# Nanobody design against a bacteriophage T5 Orf172 DNA-binding domain-containing protein

A threonine at the end of the target's last helix marks this site, its small side chain offering both a methyl group to pack against and a hydroxyl for hydrogen bonding. The target is a bacteriophage T5 Orf172 DNA-binding domain-containing protein from Ermolyevavirinae, and the binder is a 114-residue nanobody.

Target sequence: MKTKSNNRDDRVSHMLQWLRASGLFDGLPSTIERAISGYAMHMTRAACTKKYGKVDRSLKYFNTQLSRQRLFATMTMNILCHRLGINSNIGYVYIVSNPAYPGWFKVGAAKDAETRLITYQTSSPFRDFRLEWYMPCTNYKELEKQFHSISGFTHEWVNLPLKEVKEILLTLV

Starting nanobody: QVQLVESGGGLVQVGGSLRLSCVVSGSTSDDHSMGWYRQAPGKRREMVADILYSGRILYAGSVKGRFTISRDNAKKTSYLQMNNVKPEDTGVYYCRLLGERTYWGQGTQVTVSS

In silico complex, binder last:
């Protein structure tokens, strides 16, 4: 077990301290989403105040920052839950491709997207699956289910531009 | 500045019909997608229907065959025709436009009563 502190340790400690003060996280998995959302908003408001001296939700900066802070909060919560022994249901949604199927992408979900990519490589004689994109989310199984339930997407592979696949997933998160 | 205004929400009986409209004001690029998303209390926002910038139309499986998305580019309007509505269709319906960035409307409430 490592005892050295680093930036990740500092982020986890800051989030835990804030969550204790806010009461948004009580250690139960059912409170993880509200804790992430609350912390992300807190950090977004702090960043807006630092940059502009005020919080203006109509600015593009606010929305861009909120999306970024939610990503960081989800990643930090995943580390926190792991350290506390809490089953977070935090995992990853991801997009893979293979040069054998140009223009096609596969959307999946897993606890760890890079480990799942290794599994895909065993299904190709050339080990040529590519992880195009992934992000952490608190309900990755439901997001995968929702994506795969889109009419015409009953197969695991979709023939859409990567940008559109990303935007659908970002909208559903 | 781009704004989206939804209308047509309200109370509808199970099995009934409702038509939502979303009017886009302001200047947008020609290459954009328009869609409808919904959120029930305590649930994540979910896709209902989307017209992608490629022209391809997507539906959530739960609404396929019952809902129809369309758009009128001359009027800068997207429509969602909701037929044979069910209690699980209850929620706030948001219009979304994806161009250079994502725009959302304020939402319109749809409540399906038994």
């Amino acid at each position: 077990m490592k005892t050295k502190s680093n930036n990740r340790d500092d982020r986890v400690s800051h989030m835990l301290q804030w969550l204790r003060a806010s009461g948004l996280f009580d250690g139960l998995p059912s409170t993880i989403e509200r804790a992430i959302s609350g912390y992300a908003m807190h950090m977004t408001r702090a960043a807006c105040t630092k940059k502009y001296g005020k919080v203006d939700r109509s600015l593009k900066y606010f929305n861009t920052q909120l999306s970024r802070q939610r990503l960081f909060a989800t990643m930090t919560m995943n580390i926190l839950c792991h350290r506390l022994g809490i089953n977070s249901n935090i995992g990853y949604v991801y997009i893979v491709s293979n040069p054998a199927y140009p223009g096609w992408f596969k959307v999946g979900a897993a606890k760890d997207a890079e480990t799942r990519l290794i599994t895909y490589q065993t299904s190709s004689p050339f080990r040529d699956f590519r992880l195009e994109w992934y992000m952490p989310c608190t309900n990755y199984k439901e997001l995968e289910k929702q994506f795969h339930s889109i009419s015409g997407f009953t197969h695991e592979w979709v023939n859409l531009p990567l940008k559109e696949v990303k935007e659908i997933l970002l909208t559903l998160v | 500045q781009v704004q989206l205004v939804e209308s047509g929400g309200g109370l509808v009986q199970v099995g009934g019909s409702l038509r939502l409209s979303c009017v886009v004001s302001g200047s947008t690029s020609d290459d954009h997608s328009m869609g409808w998303y919904r959120q029930a209390p305590g649930k994540r926002r979910e896709m209902v229907a989307d017209i992608l910038y490629s022209g391809r139309i997507l539906y959530a499986g739960s609404v396929k065959g019952r809902f129809t998305i369309s758009r009128d580019n001359a009027k800068k309007t997207s429509y969602l025709q909701m037929n044979n509505v069910k209690p699980e269709d209850t929620g706030v319906y948001y219009c979304r436009l994806l161009g250079e960035r994502t725009y959302w409307g304020q939402g319109t409430q749809v409540t399906v009563s038994s």

All structures and outcomes here come from computation, not from measurements of binding. Numbering runs sequentially along each chain, with no antibody scheme.

Initially, the binder's Y37, R96 and W104 surround that threonine, target T171. CDR2 lies across target I150, F153, L160 and E164, while binder Y59 and G61 pair backbones with target S151 and S149. Each step changes the template, meaning the best design so far, and is compared with it.

## 1. L52→M + L98→E

Binder L52, in CDR2, rests on target L160 and E164, and L98, in CDR3, on target E167. The variant comes out level in the prediction, so the template stays. M52 trades L160 for target I168, while E98 brings a like charge beside E167. The effects may be small or may cancel.

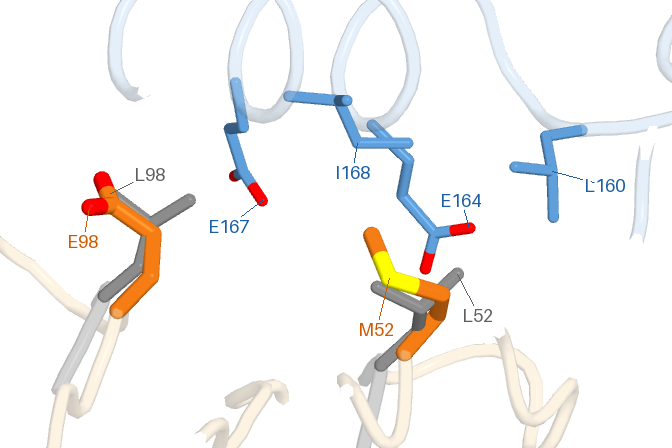
L52→M + L98→E near target L160, E164, E167 and I168, with old side chains gray, new ones orange and target residues blue. Only one of the repeated predictions is pictured each time, with dashes for its possible hydrogen bonds; the text counts only contacts that most of the models share.

## 2. S33→I + E100→L

Neither binder S33 in CDR1 nor E100 in CDR3 has a steady target contact. This pair comes out ahead in the prediction and becomes the template.

The pose shifts. I33 lies against target E167 and T171, while L100 only grazes target N63 and S67. Binder D50 now touches T171, and Y37 and R96 hydrogen-bond to its backbone. Nonpolar packing by I33 is a plausible cause, though neither change is isolated.

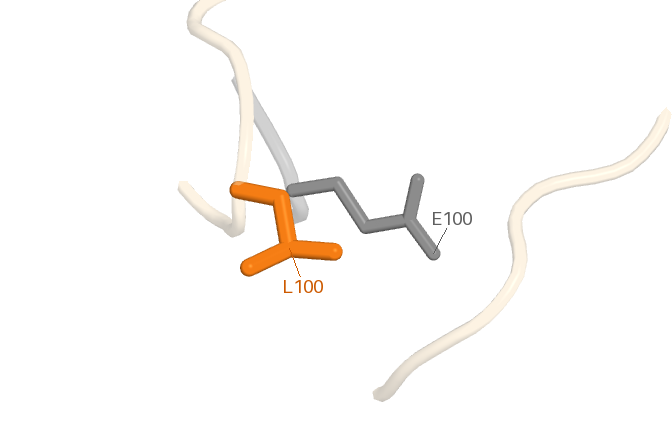
E100→L, with the old binder overlaid on the new pose and no target residue near enough to draw.

## 3. L58→E

Binder L58, in CDR2, sits against target I150, F153 and I168. The prediction puts the variant far behind, with no reliable pose. A carboxylate is probably costly to bury in this hydrophobic patch.

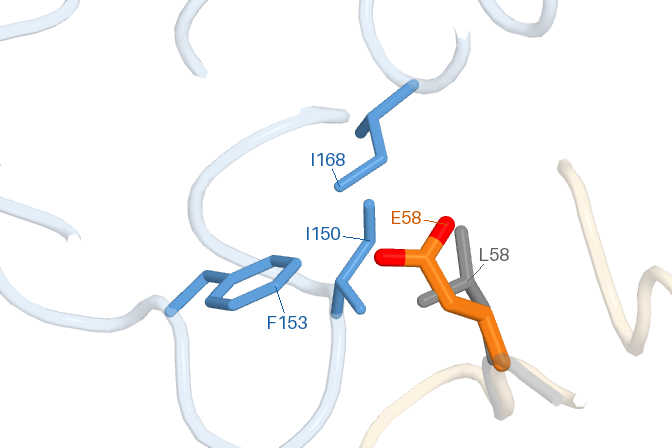
L58→E overlaid on the earlier pose, beside target I150, F153 and I168.

## 4. Y53→F + L58→F

Binder Y53, in CDR2, leans on target E167, and L58 occupies the hydrophobic patch. The variant comes out far behind in the prediction, and its placement is uncertain. Phenylalanine keeps position 58 nonpolar, so shape may matter too, although the lost hydroxyl at 53 could contribute.

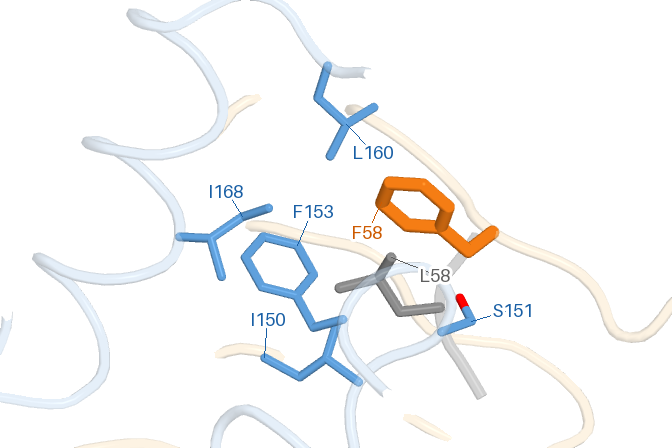
L58→F with target I150, S151, F153, L160 and I168.

## 5. S54→Y + L58→M

In CDR2, binder S54 hydrogen-bonds to target E164, while L58 touches target I150, F153 and I168. These changes fall far behind in the prediction, without a dependable pose. Tyrosine may be too large to replace the serine, or flexible methionine may fit less well than branched leucine.

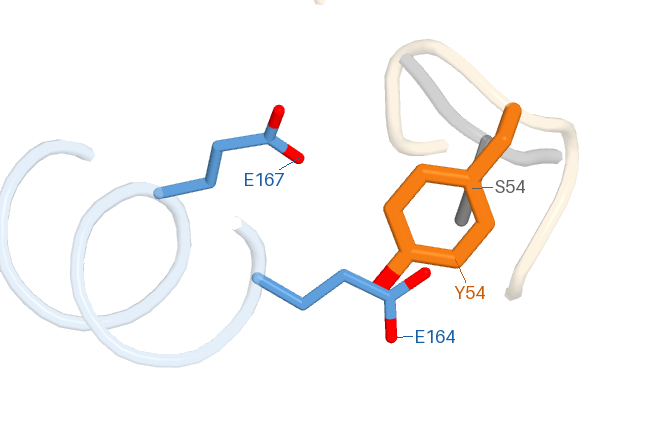
S54→Y overlaid on the earlier pose, near target E164 and E167.

## 6. L58→Y + Y59→R

Beside L58 and its hydrophobic patch, binder Y59 forms a backbone hydrogen bond with target S151. The variant lands far behind in the prediction and cannot be placed with confidence. Arginine could in principle keep that bond, so suspicion falls on the bulkier, more polar residue at 58, without clearing R59.

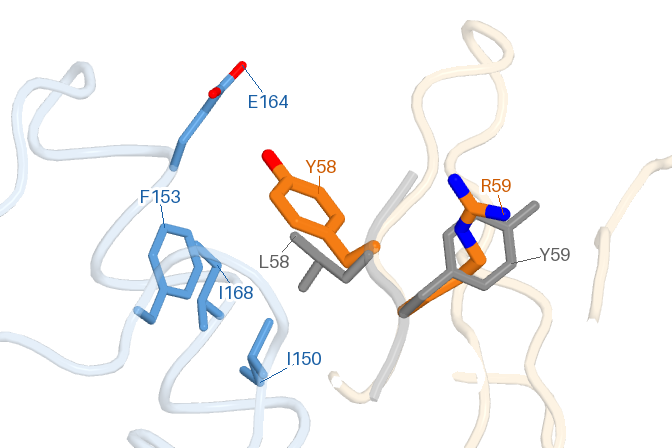
L58→Y + Y59→R overlaid on the earlier pose, with target I150, F153, E164 and I168.

## 7. I33→F + Y59→E

Binder I33 contacts target E167 and T171, and Y59 pairs with the target S151 backbone. In the prediction this combination comes out far behind, with no trustworthy pose. A ring may crowd the helix, or the added charge at 59 may be unfavorable.

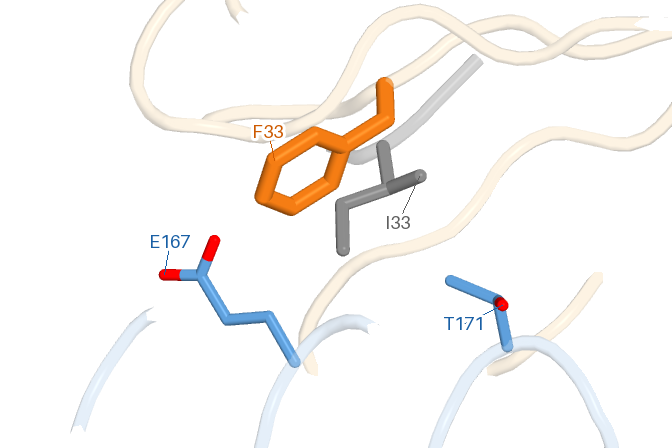
I33→F overlaid on the earlier pose, beside target E167 and T171.

## 8. L52→F + Y53→G

Binder L52 now touches target I168, and Y53 rests on target E167. The prediction leaves the variant far behind, its pose unresolved. Glycine removes a contacting side chain and may loosen CDR2, while phenylalanine may need more room than is available.

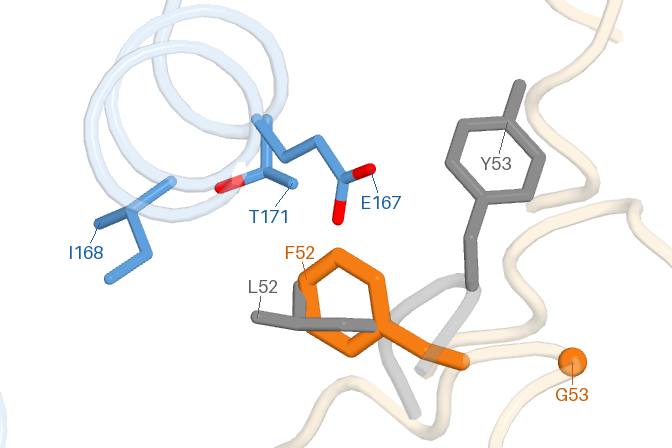
L52→F + Y53→G overlaid on the earlier pose, with target E167, I168 and T171.

## 9. S54→K + L98→H

Binder S54 hydrogen-bonds to target E164, and L98 lies against target L170 and T171. The pair comes out far behind in the prediction, lacking a convincing pose. Lysine's charge suits E164, but its length may not, and histidine may be a poor substitute for leucine's nonpolar packing.

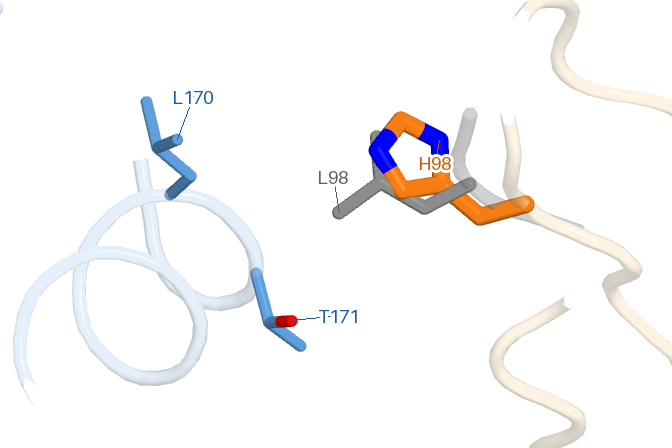
L98→H beside target L170 and T171.

## 10. R101→N

Binder R101, in CDR3, touches and hydrogen-bonds to target N63. Asparagine comes out even in the prediction and is not retained. It preserves both interactions, suggesting that arginine's length and charge are dispensable.

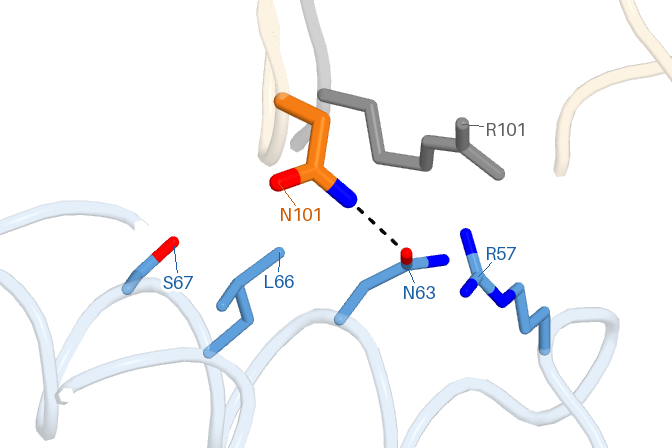
R101→N with target R57, N63, L66 and S67.

## 11. R101→Y

The template still has R101 packed against and hydrogen-bonded to target N63. The prediction again shows a near tie, leaving the template unchanged. Y101 keeps the packing without the bond, so that bond appears to matter little here.

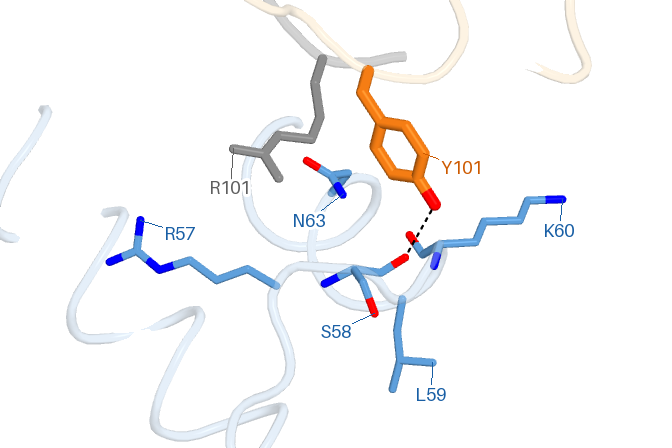
R101→Y near target R57, K60 and N63.

## 12. D50→N

Binder D50, in CDR2, lies against target T171. The amide comes out ahead in the prediction and is carried forward. N50 keeps the contact and binder R96 stops packing on T171, which does not explain the gain. Removing a negative charge near the target's acidic helix face may help.

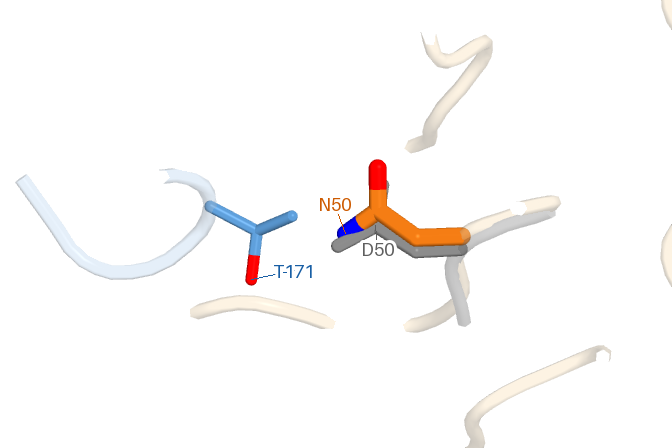
D50→N beside target T171.

## 13. Y53→T + R101→N

Binder Y53 rests on target E167, and R101 on target N63. Together the changes come out ahead in the prediction, giving a new template.

T53 keeps the packing and hydrogen-bonds to E167, including through the backbone. N101 bonds to N63 and to the backbone of target S67, and touches target L66. Binder L52 moves from target I168 to E167. Short polar side chains may let both loops settle closer. The tie in step 10 hints that T53 matters, but that step used a different template.

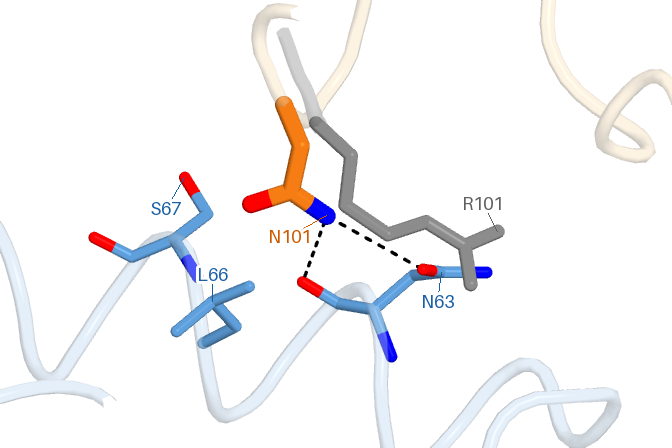
R101→N with target N63, L66 and S67, the old binder overlaid on the new pose.

## 14. I33→K + N50→D

Binder I33 touches target E167 and T171, and N50 also meets T171. This variant comes out far behind in the prediction. K33 finds no steady partner despite the nearby glutamate, D50 hardly reaches T171, and binder Y37 loses its bond to the T171 backbone. The likely cost is weaker packing around the threonine.

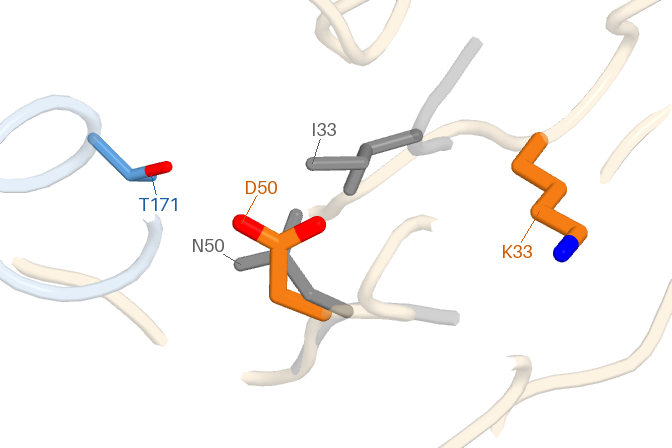
I33→K + N50→D near target T171, the old binder overlaid on the new pose.

## 15. G99→D + Y103→R

In CDR3, binder G99 has no steady target contact, while Y103 hydrogen-bonds to target N63. The prediction puts the pair ahead, and both join the template. R103 keeps the N63 bond, and D99 remains without a partner. Binder R96 gains a bond to the target L170 backbone, and N101 now packs against target S67. The benefit may be indirect, through the loop's shape.

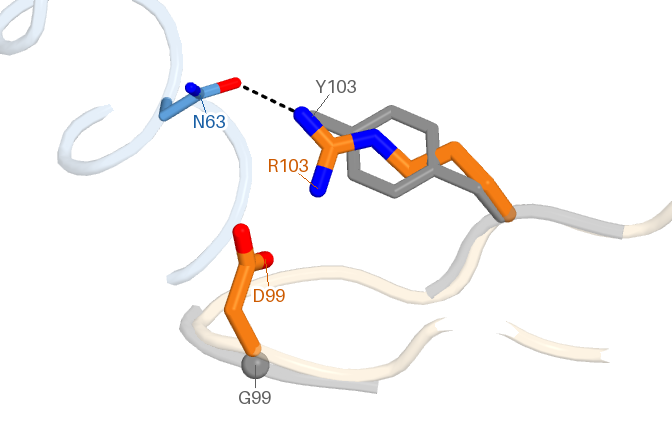
G99→D + Y103→R with target N63.

## 16. H32→Y + N50→D

Binder H32, in CDR1, makes no lasting target contact, and N50 touches target T171. The variant comes out about level in the prediction, and the template stands. Y32 gains no partner, D50 only brushes T171, and the Y37 bond again disappears. Since D50 is tolerated here, K33 is the likelier cause of the drop in step 14, unless Y32 or the altered CDR3 compensates.

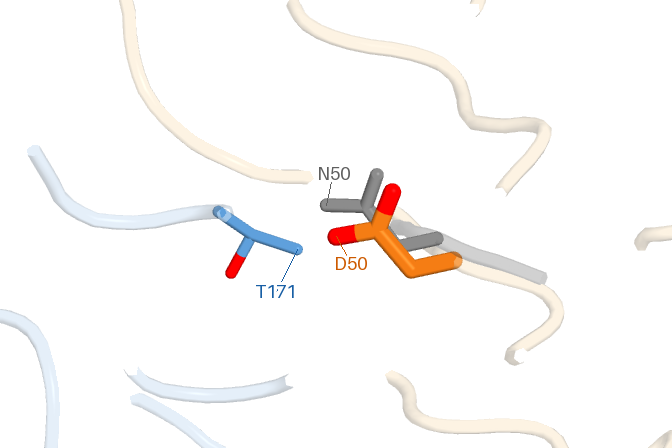
N50→D beside target T171.

## The resulting design

The best design is the template from step 15, carrying S33→I + D50→N + Y53→T + G99→D + E100→L + R101→N + Y103→R. It comes out far ahead of the start in the prediction, with a confidently modelled interface.

Final sequence: QVQLVESGGGLVQVGGSLRLSCVVSGSTSDDHIMGWYRQAPGKRREMVANILTSGRILYAGSVKGRFTISRDNAKKTSYLQMNNVKPEDTGVYYCRLLDLNTRWGQGTQVTVSS

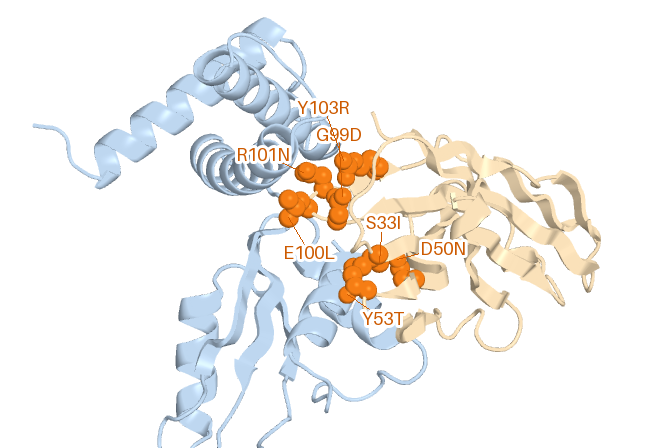
The final complex, with the target pale blue, the binder pale orange and side chains differing from the start as orange spheres.

## What the predictions favor

Around target T171, the predictions favor isoleucine at binder position 33 and, less firmly, neutral asparagine at 50. Binder L98 packs against target L170, while Y37 and R96 hydrogen-bond to the target's C-terminal backbone.

The patch of target I150, F153 and I168 favors leucine at binder 58, next to the backbone pairing of binder Y59 and G61. Target E164 and E167 suit small hydroxyl side chains, binder S54 and T53, with R56 supplying a salt bridge to E164. Near target N63 and S67, binder N101 and R103 provide hydrogen bonds, though position 101 tolerates variety.

The predictions argue most clearly against a negative charge at 58. Other replacements there, long or bulky residues at 54, and lysine or phenylalanine at 33 also appear only in variants far behind, but each arrives with a second change and so is a more tentative warning.